The target is a bacterial GatB/YqeY family protein.

Target sequence: MSLKQQLKDDLKVAMREKNIVKRDSIRAINTMIKQIEVDERKDLNDADVIKLIQKGIKQREESIAQYKEAGRDELVEKEQGQIDVFNEYMPKQLNDEELEAGLKEIIAAVNAQSMKDIGKVMGQASKKFAGVADGKRINEMTKKILG

Starting minibinder: GEEFEEEEDGEGEEEEEEEEEELAELFIEDFRELFEELFELLEELIQLVRRFRRYVEGGDWKKFFLALRILLRELEELVYYYFQLVVEPYEFFG

The predicted pose of the binder on its target:
């Protein structure tokens, strides 16, 4: 069952259960999907949807910073609730030990020895860890290992 | 001879019709909720306009523009939810 179908089924459940936070969170995800599919005339797969959900999390984290500055704690709670729902649909994120181990495997595979090789490592790591580790996090860990 | 076997698969069709009616009622309630949220947002806009005079008199333009930016963000979210309420019946019913 595709992630899009799961979201559709879960929306029906959230509506029936009057789960306002989940209903609204799923609608936000569906909006992002529809905008891309209409504008680009594409049919998004699970990997595409996961990227959009991650983007939605980042956008809400940025909004939280602004709402905190304005003292709008109720809006902070609302955004955090939506982030929590978005995370339910994300694949399990790698912890630091798992990411370090995976990066060491890539480093060995491309025979990277120093920071001059970081481009080779990042090229493969970005593909391998798509959706399970953030690119900033990958870069920082790679620098730690190579440096 | 005539042989009547008119088997109407009514049990499956009745369950689908009941689900569709339940979902339709839920959409109606969601539209009512949307209109309530719109009313609340309009009240917030009215109050922001009233506070605009106090911000101008007090010279605190930064607070006014931050409040306005937050209100516009809330409005954008409401528009997105309206869009989904228009689209979802077609996606669920056909």
């Amino acid at each position: 069952m595709s992630l899009k179908q799961q979201l559709k089924d879960d929306l029906k459940v959230a509506m029936r259960e009057k789960n306002i936070v989940k209903r609204d969170s799923i609608r936000a995800i569906n909006t992002m999907i529809k905008q891309i599919e209409v504008d680009e005339r594409k049919d998004l797969n699970d990997a595409d949807v996961i990227k959009l959900i991650q983007k939605g999390i980042k956008q809400r984290e940025e909004s939280i910073a602004q709402y905190k500055e304005a003292g709008r704690d109720e809006l902070v709670e609302k955004e955090q609730g939506q982030i929590d729902v978005f995370n339910e649909y994300m694949p399990k994120q790698l912890n630091d030990e798992e990411l370090e181990a995976g990066l060491k495997e890539i480093i060995a595979a491309v025979n990277a020895q120093s920071m001059k090789d970081i481009g080779k490592v990042m090229g493969q790591a970005s593909k391998k860890f798509a959706g399970v580790a953030d690119g900033k996090r990958i870069n920082e860990m790679t620098k730690k290992i190579l440096g | 001879g005539e042989e009547f076997e008119e088997e109407e698969d009514g049990e499956g069709e009745e369950e689908e019709e009941e689900e569709e009616e339940e979902l339709a009622e839920l959409f109606i309630e969601d539209f009512r909720e949307l209109f309530e949220e719109l009313f609340e947002l309009l009240e917030e806009l009215i109050q922001l306009v009233r506070r605009f005079r106090r911000y101008v008199e007090g010279g605190d333009w930064k607070k006014f523009f931050l409040a306005l930016r937050i209100l516009l963000r809330e409005l954008e979210e409401l528009v997105y939810y309206y869009f989904q309420l228009v689209v979802e019946p077609y996606e669920f019913f056909g």

All structures and binding effects described here are predicted by computation, not measured.

The first variant is Glu91→Leu + Phe92→Leu. Binder Glu91 forms a salt bridge with target Lys34 and a backbone hydrogen bond with Lys8, while Phe92 rests against target Lys8, Leu11 and Lys12. The model expects binding to fall, so the starting design remains the parent sequence, the best so far, on which each variant is built. Leu91 finds no lasting partner, and Leu92 only grazes Lys8 and Leu11. Losing the charge, the broad ring or both probably loosens this end of the binder.

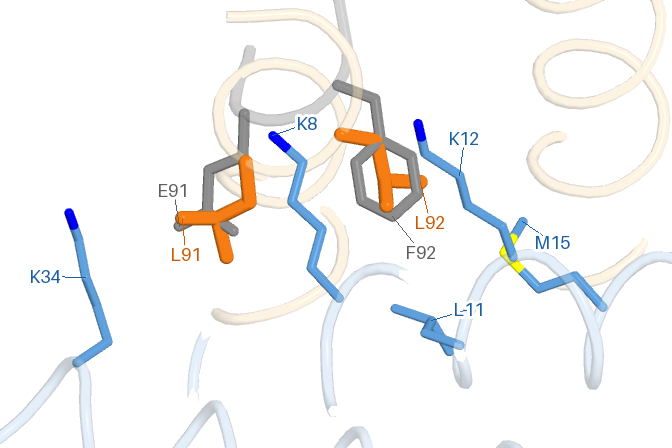
Glu91→Leu + Phe92→Leu near target Lys8, Leu11, Lys12 and Lys34, with old side chains gray, new ones orange and target residues blue. Only one of the repeated predictions is pictured each time, with dashes for its possible hydrogen bonds; a bond that most other predictions lack is treated as absent in the text.

In Glu74→Gln + Glu88→Asp, Glu74 starts against target Leu75, and Glu88 lies along target Leu11 and Arg27, pairing with the arginine's charge. The short version: likely worse binding, and the mutations are dropped. Gln74 still touches Leu75. Asp88 keeps the salt bridge but loses the packing, which suggests that glutamate's extra carbon is useful, although the charge removed at position 74 may also matter.

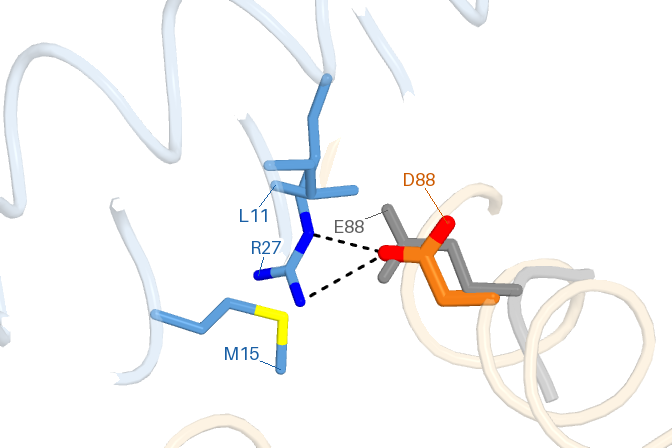
Glu88→Asp beside target Leu11, Met15 and Arg27.

Glu74→Gln + Phe83→Val alters the residues lying against target Leu75 and Lys34, respectively. The predicted classification is strongly affinity-reducing, and the parent sequence stays. The model cannot place this variant reliably, so there are no new contacts to read. Valine may cover Lys34 poorly and is less comfortable in a helix, but its effect cannot be separated from that of Gln74.

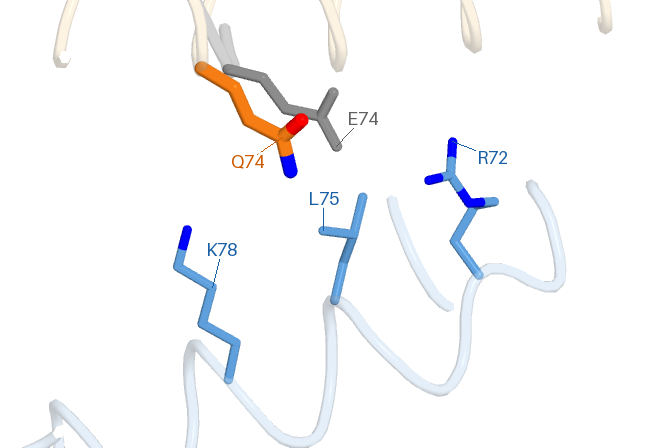
Glu74→Gln laid onto the parent's pose, near target Arg72, Leu75 and Lys78.

Next is Leu23→Lys + Ile70→Ala. Leu23 brushes target Lys12, Met15 and Arg16, and Ile70 sits against target Tyr67. If these mutations are introduced, binding is predicted to weaken sharply, so neither is kept. The binder's position becomes uncertain. Either could be responsible: lysine brings positive charge to an already positive patch, and alanine offers the tyrosine ring much less hydrophobic surface.

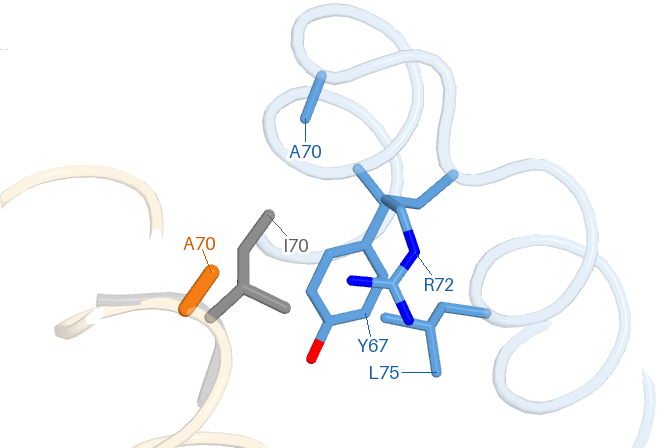
Ile70→Ala laid onto the parent's pose, near target Tyr67, Ala70 and Leu75.

Glu29→Ile + Glu74→Met replaces the salt-bridge partner of target Lys18 and the neighbor of target Leu75. The model expects binding to drop, and the parent sequence is retained. Neither new residue holds a steady contact, and binder Glu22 loses target Arg16, though binder Glu37 gains a salt bridge with target Arg23. Hydrophobic side chains seem to gain little at these sites to offset the lost charges.

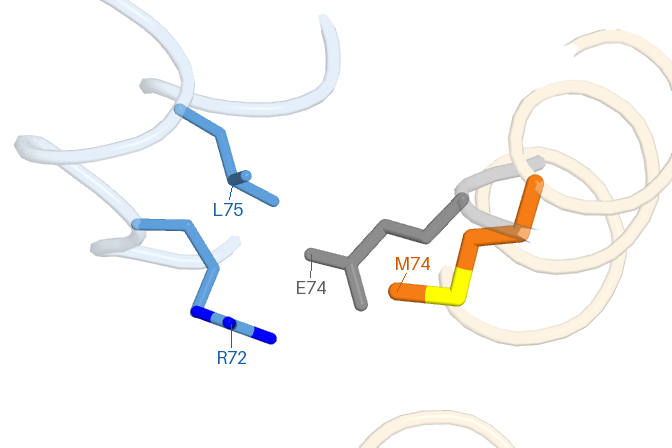
Glu74→Met near target Arg72 and Leu75.

Asp30→Asn + Glu33→Leu changes two acids that form salt bridges with target Arg23; Asp30 also pairs with target Arg27. In brief, binding is likely much worse, and the variant is set aside. No dependable arrangement of the complex emerges. Asparagine has nearly the shape of aspartate, but neither it nor leucine is charged, so the arginines plausibly need at least one of these acids.

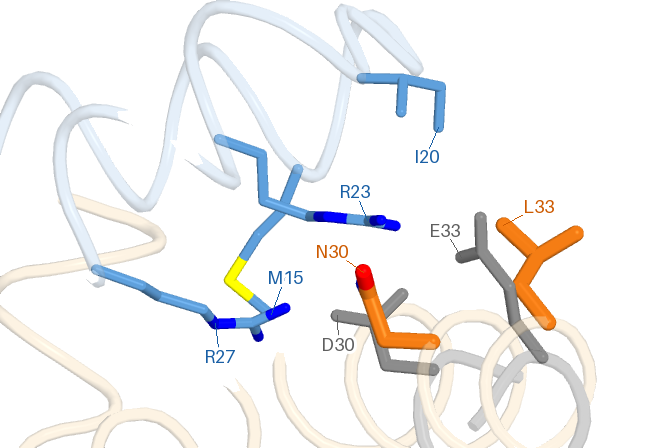
Asp30→Asn + Glu33→Leu laid onto the parent's pose, near target Arg23 and Arg27.

In Arg73→Glu + Val87→His, the old contacts are light: Arg73 skims target Ser63 and Tyr67, and Val87 skims target Lys34. The pair is classed as strongly affinity-reducing in the prediction and is discarded. The docking is again unreliable. Such faint contacts do not explain so large a loss, though reversing a charge on an already acidic binder could disturb its helices.

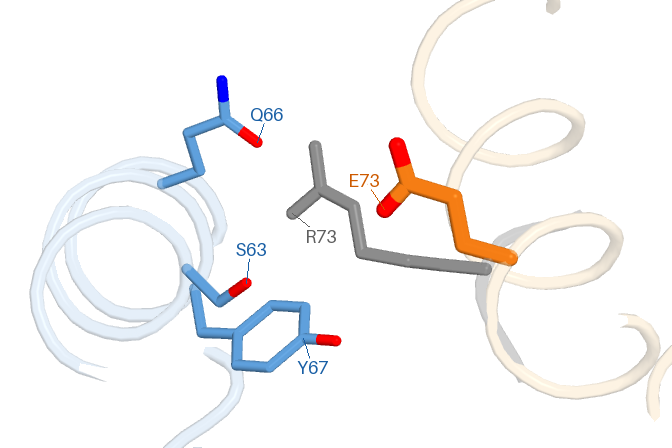
Arg73→Glu laid onto the parent's pose, near target Ser63, Gln66 and Tyr67.

The next variant is Ala67→Gln + Tyr81→Gln. Ala67 has no regular partner, while Tyr81 lies against target Asp24 and Arg27 and hydrogen-bonds to target Gln82. With these mutations, binding is predicted to improve, and the variant becomes the parent sequence. Gln81 keeps the packing and trades the Gln82 bond for one to the backbone of Asp24. Gln67 just reaches target Ala70 and Arg72. A slimmer, flexible amide may fit beside Asp24 better than a ring does, but either mutation could supply the gain.

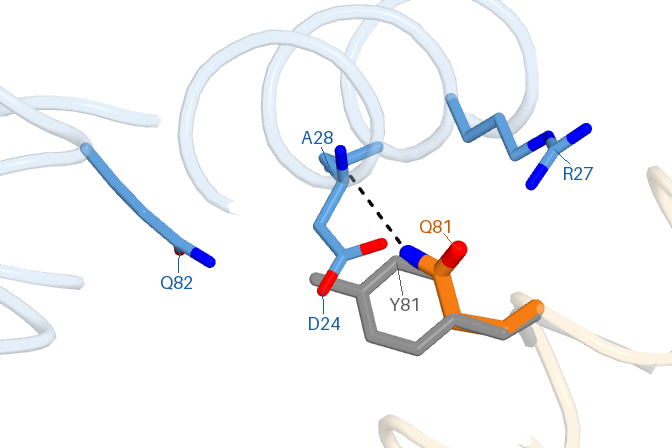
Tyr81→Gln among target Asp24, Arg27, Ala28 and Gln82.

Asp30→Glu + Glu74→Lys lengthens the acid that bridges target Arg23 and Arg27 and reverses the charge beside target Leu75. The model expects binding to fall steeply, so the parent sequence stands. Glu30 keeps both salt bridges and adds target Met15. Lys74 leaves Leu75 for target Tyr67 and pairs with target Glu79, while binder Leu66 slips off target Glu69 and Ala70. The lysine may be pulling this region out of register; a new salt bridge is no guarantee of a better design.

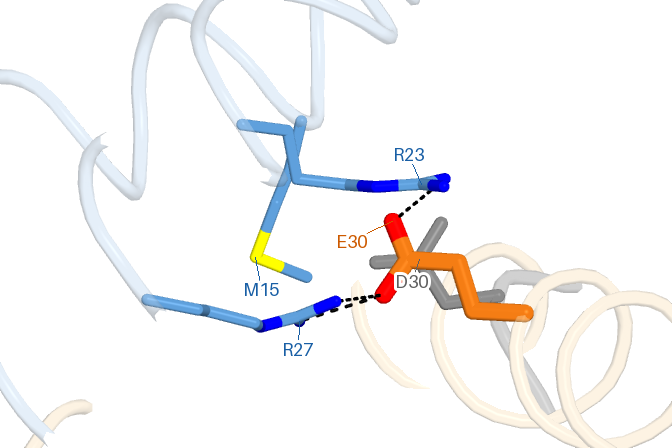
Asp30→Glu beside target Met15, Arg23 and Arg27.

In Glu44→Gln + Leu85→Ile, Glu44 lightly touches target Arg72 and Leu85 leans on target Arg27. The upshot is likely no change in binding, and the parent sequence is kept. Both new residues make the same contacts as the old ones. Isoleucine apparently covers the arginine's hydrocarbon stem about as well as leucine.

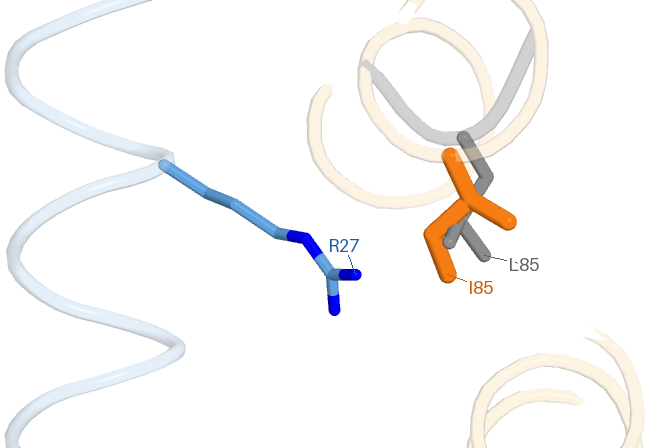
Leu85→Ile against target Arg27.

Arg73→Thr + Glu88→Leu follows. In the current parent, Arg73 hydrogen-bonds to target Gln66, and Glu88 still packs against target Leu11 and forms its salt bridge with Arg27. The computed classification is strongly affinity-reducing, so the pair is rejected. The model settles on no trustworthy binding position. Leucine cannot balance the charge of Arg27, and threonine is probably too short to reach Gln66; either could be costly.

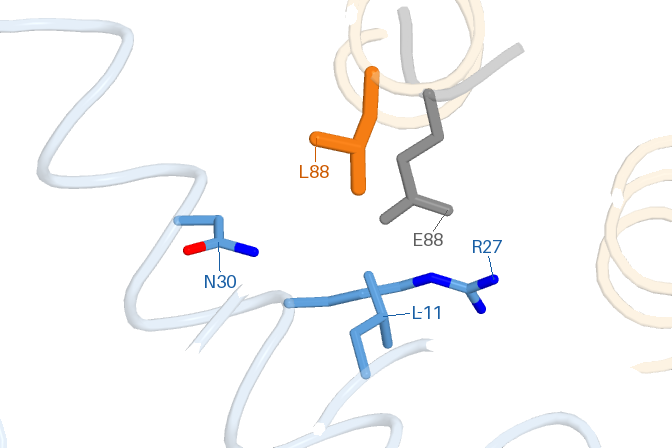
Glu88→Leu beside target Leu11, Arg27 and Asn30.

Phe27→Glu + Arg73→Lys replaces the ring on target Met15 and the hydrogen-bond donor to target Gln66. Once both are introduced, binding is expected to weaken greatly, and neither is carried forward. Glu27 makes only glancing contact with target Met15 and Arg27, while Lys73 shifts to target Ser63 and Tyr67. Binder Gln81 also loses its bond to the Asp24 backbone. A charged side chain is plausibly a poor substitute for a ring against methionine.

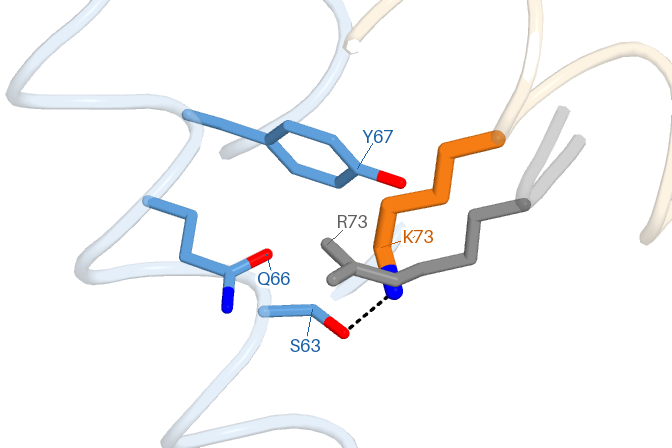
Arg73→Lys near target Ser63, Gln66 and Tyr67.

In Asp30→Glu + Phe83→Leu, Asp30 bridges target Arg23 and Arg27, and Phe83 now only grazes target Lys34. The model expects binding to hold, which leaves the parent sequence in place. Glu30 again preserves the salt bridges and reaches target Met15, while Leu83 has no stable contact. Binder Gln81 loses its backbone bond here too, so that bond seems dispensable. Since Glu30 is tolerated here, Lys74 is the likelier cause of the earlier loss with Asp30→Glu + Glu74→Lys.

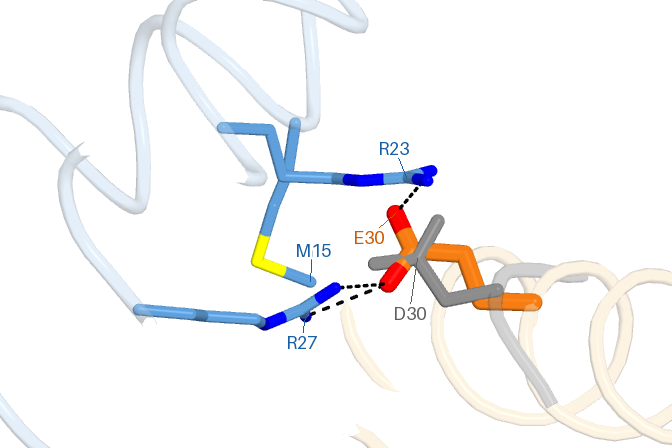
Asp30→Glu near target Met15, Arg23 and Arg27.

Phe31→Tyr + Arg51→Ser changes two residues with no persistent target contact. The short version: likely better binding, and this becomes the parent sequence. Neither new residue engages the target, so direct contacts do not explain the gain. Binder Glu77 no longer sits close to the like-charged target Glu79, which hints at a small adjustment in how the helices sit.

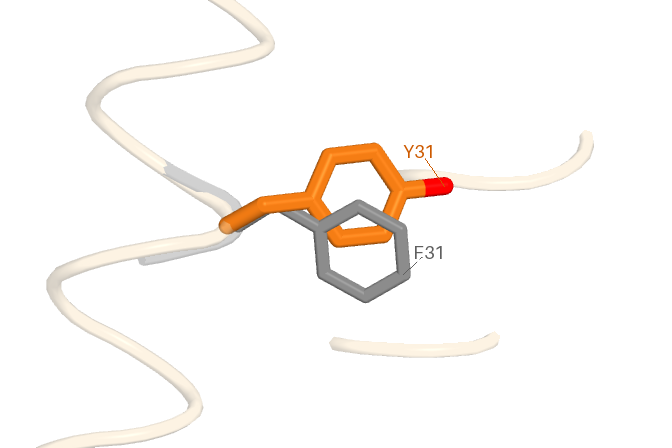
Phe31→Tyr, with no target residue close enough to be drawn.

In Asp60→Gln + Arg73→Lys, Asp60 has no steady partner and Arg73 hydrogen-bonds to target Gln66. The predicted classification is affinity-neutral, so the parent sequence is unchanged. Gln60 makes no lasting contact either, and Lys73 bonds to target Ser63 instead. A long, positive side chain seems sufficient at position 73, which points to Glu27 as the main problem in Phe27→Glu + Arg73→Lys.

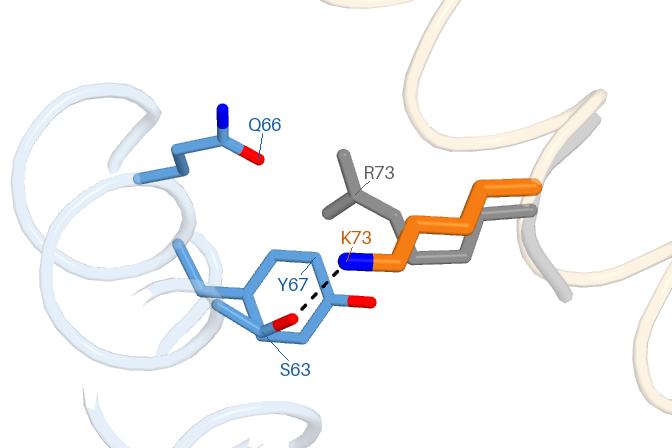
Arg73→Lys beside target Ser63, Gln66 and Tyr67.

Glu37→Lys + Lys63→Met also alters two residues that lack a steady target contact in the parent. If these are introduced, binding is predicted to improve, and both are kept. Lys37 forms a salt bridge with target Asp24, despite lying near the positive Arg23, and Met63 packs against target Ala70. They appear to extend the interface, one by charge pairing and the other by hydrophobic contact, though their shares of the gain are unknown.

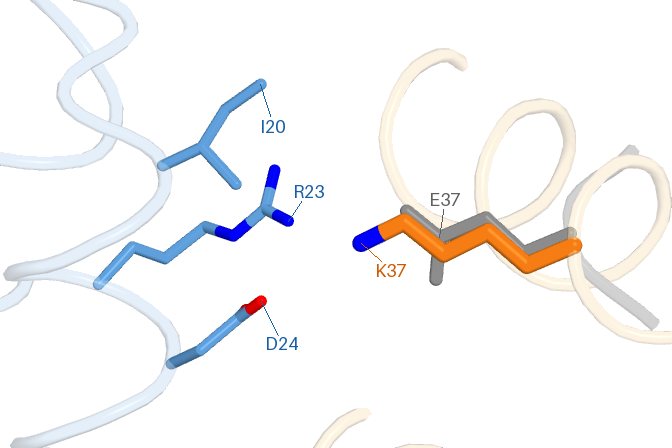
Glu37→Lys near target Ile20, Arg23 and Asp24.

That variant is the best overall, and its predicted binding is far better than that of the starting design. It carries Phe31→Tyr + Glu37→Lys + Arg51→Ser + Lys63→Met + Ala67→Gln + Tyr81→Gln.

Final sequence: GEEFEEEEDGEGEEEEEEEEEELAELFIEDYRELFEKLFELLEELIQLVRSFRRYVEGGDWKMFFLQLRILLRELEELVYQYFQLVVEPYEFFG

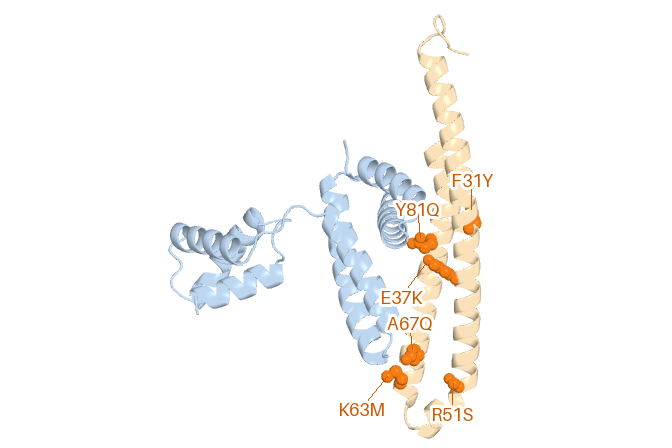
The whole final complex, with the target pale blue, the binder pale orange and side chains that differ from the start as orange spheres.

The predictions favor a binder that meets this target's positive charges with acids, bearing in mind that every mutation was tried as part of a pair. Binder positions 30, 33 and 88 serve target Arg23 and Arg27, with aspartate or glutamate acceptable at 30 and glutamate preferred at 88. Binder Glu19 and Glu22 pair with target Arg16, Glu29 with Lys18, and Glu91 with Lys34. Glutamate is also favored at 74, where in the final model it engages target Tyr67, Leu75 and Lys78.

Hydrophobic contacts complete the predicted interface: binder Leu26 and Phe27 on target Met15, Phe92 on Leu11 and the nearby lysines, Ile70 on Tyr67, Leu66 and Met63 on Ala70, and leucine or isoleucine at 85 on Arg27. Among polar residues, the models favor Gln81 and Lys37 at target Asp24, Gln67 at the backbone of target Ala70, and arginine or lysine at 73, while Gln84 retains its hydrogen bond to target Thr31.

The predictions argue against neutralizing the acids that face Arg23 and Arg27, replacing Glu74, shrinking Ile70 or Phe92, and putting charge at binder positions 23 or 27.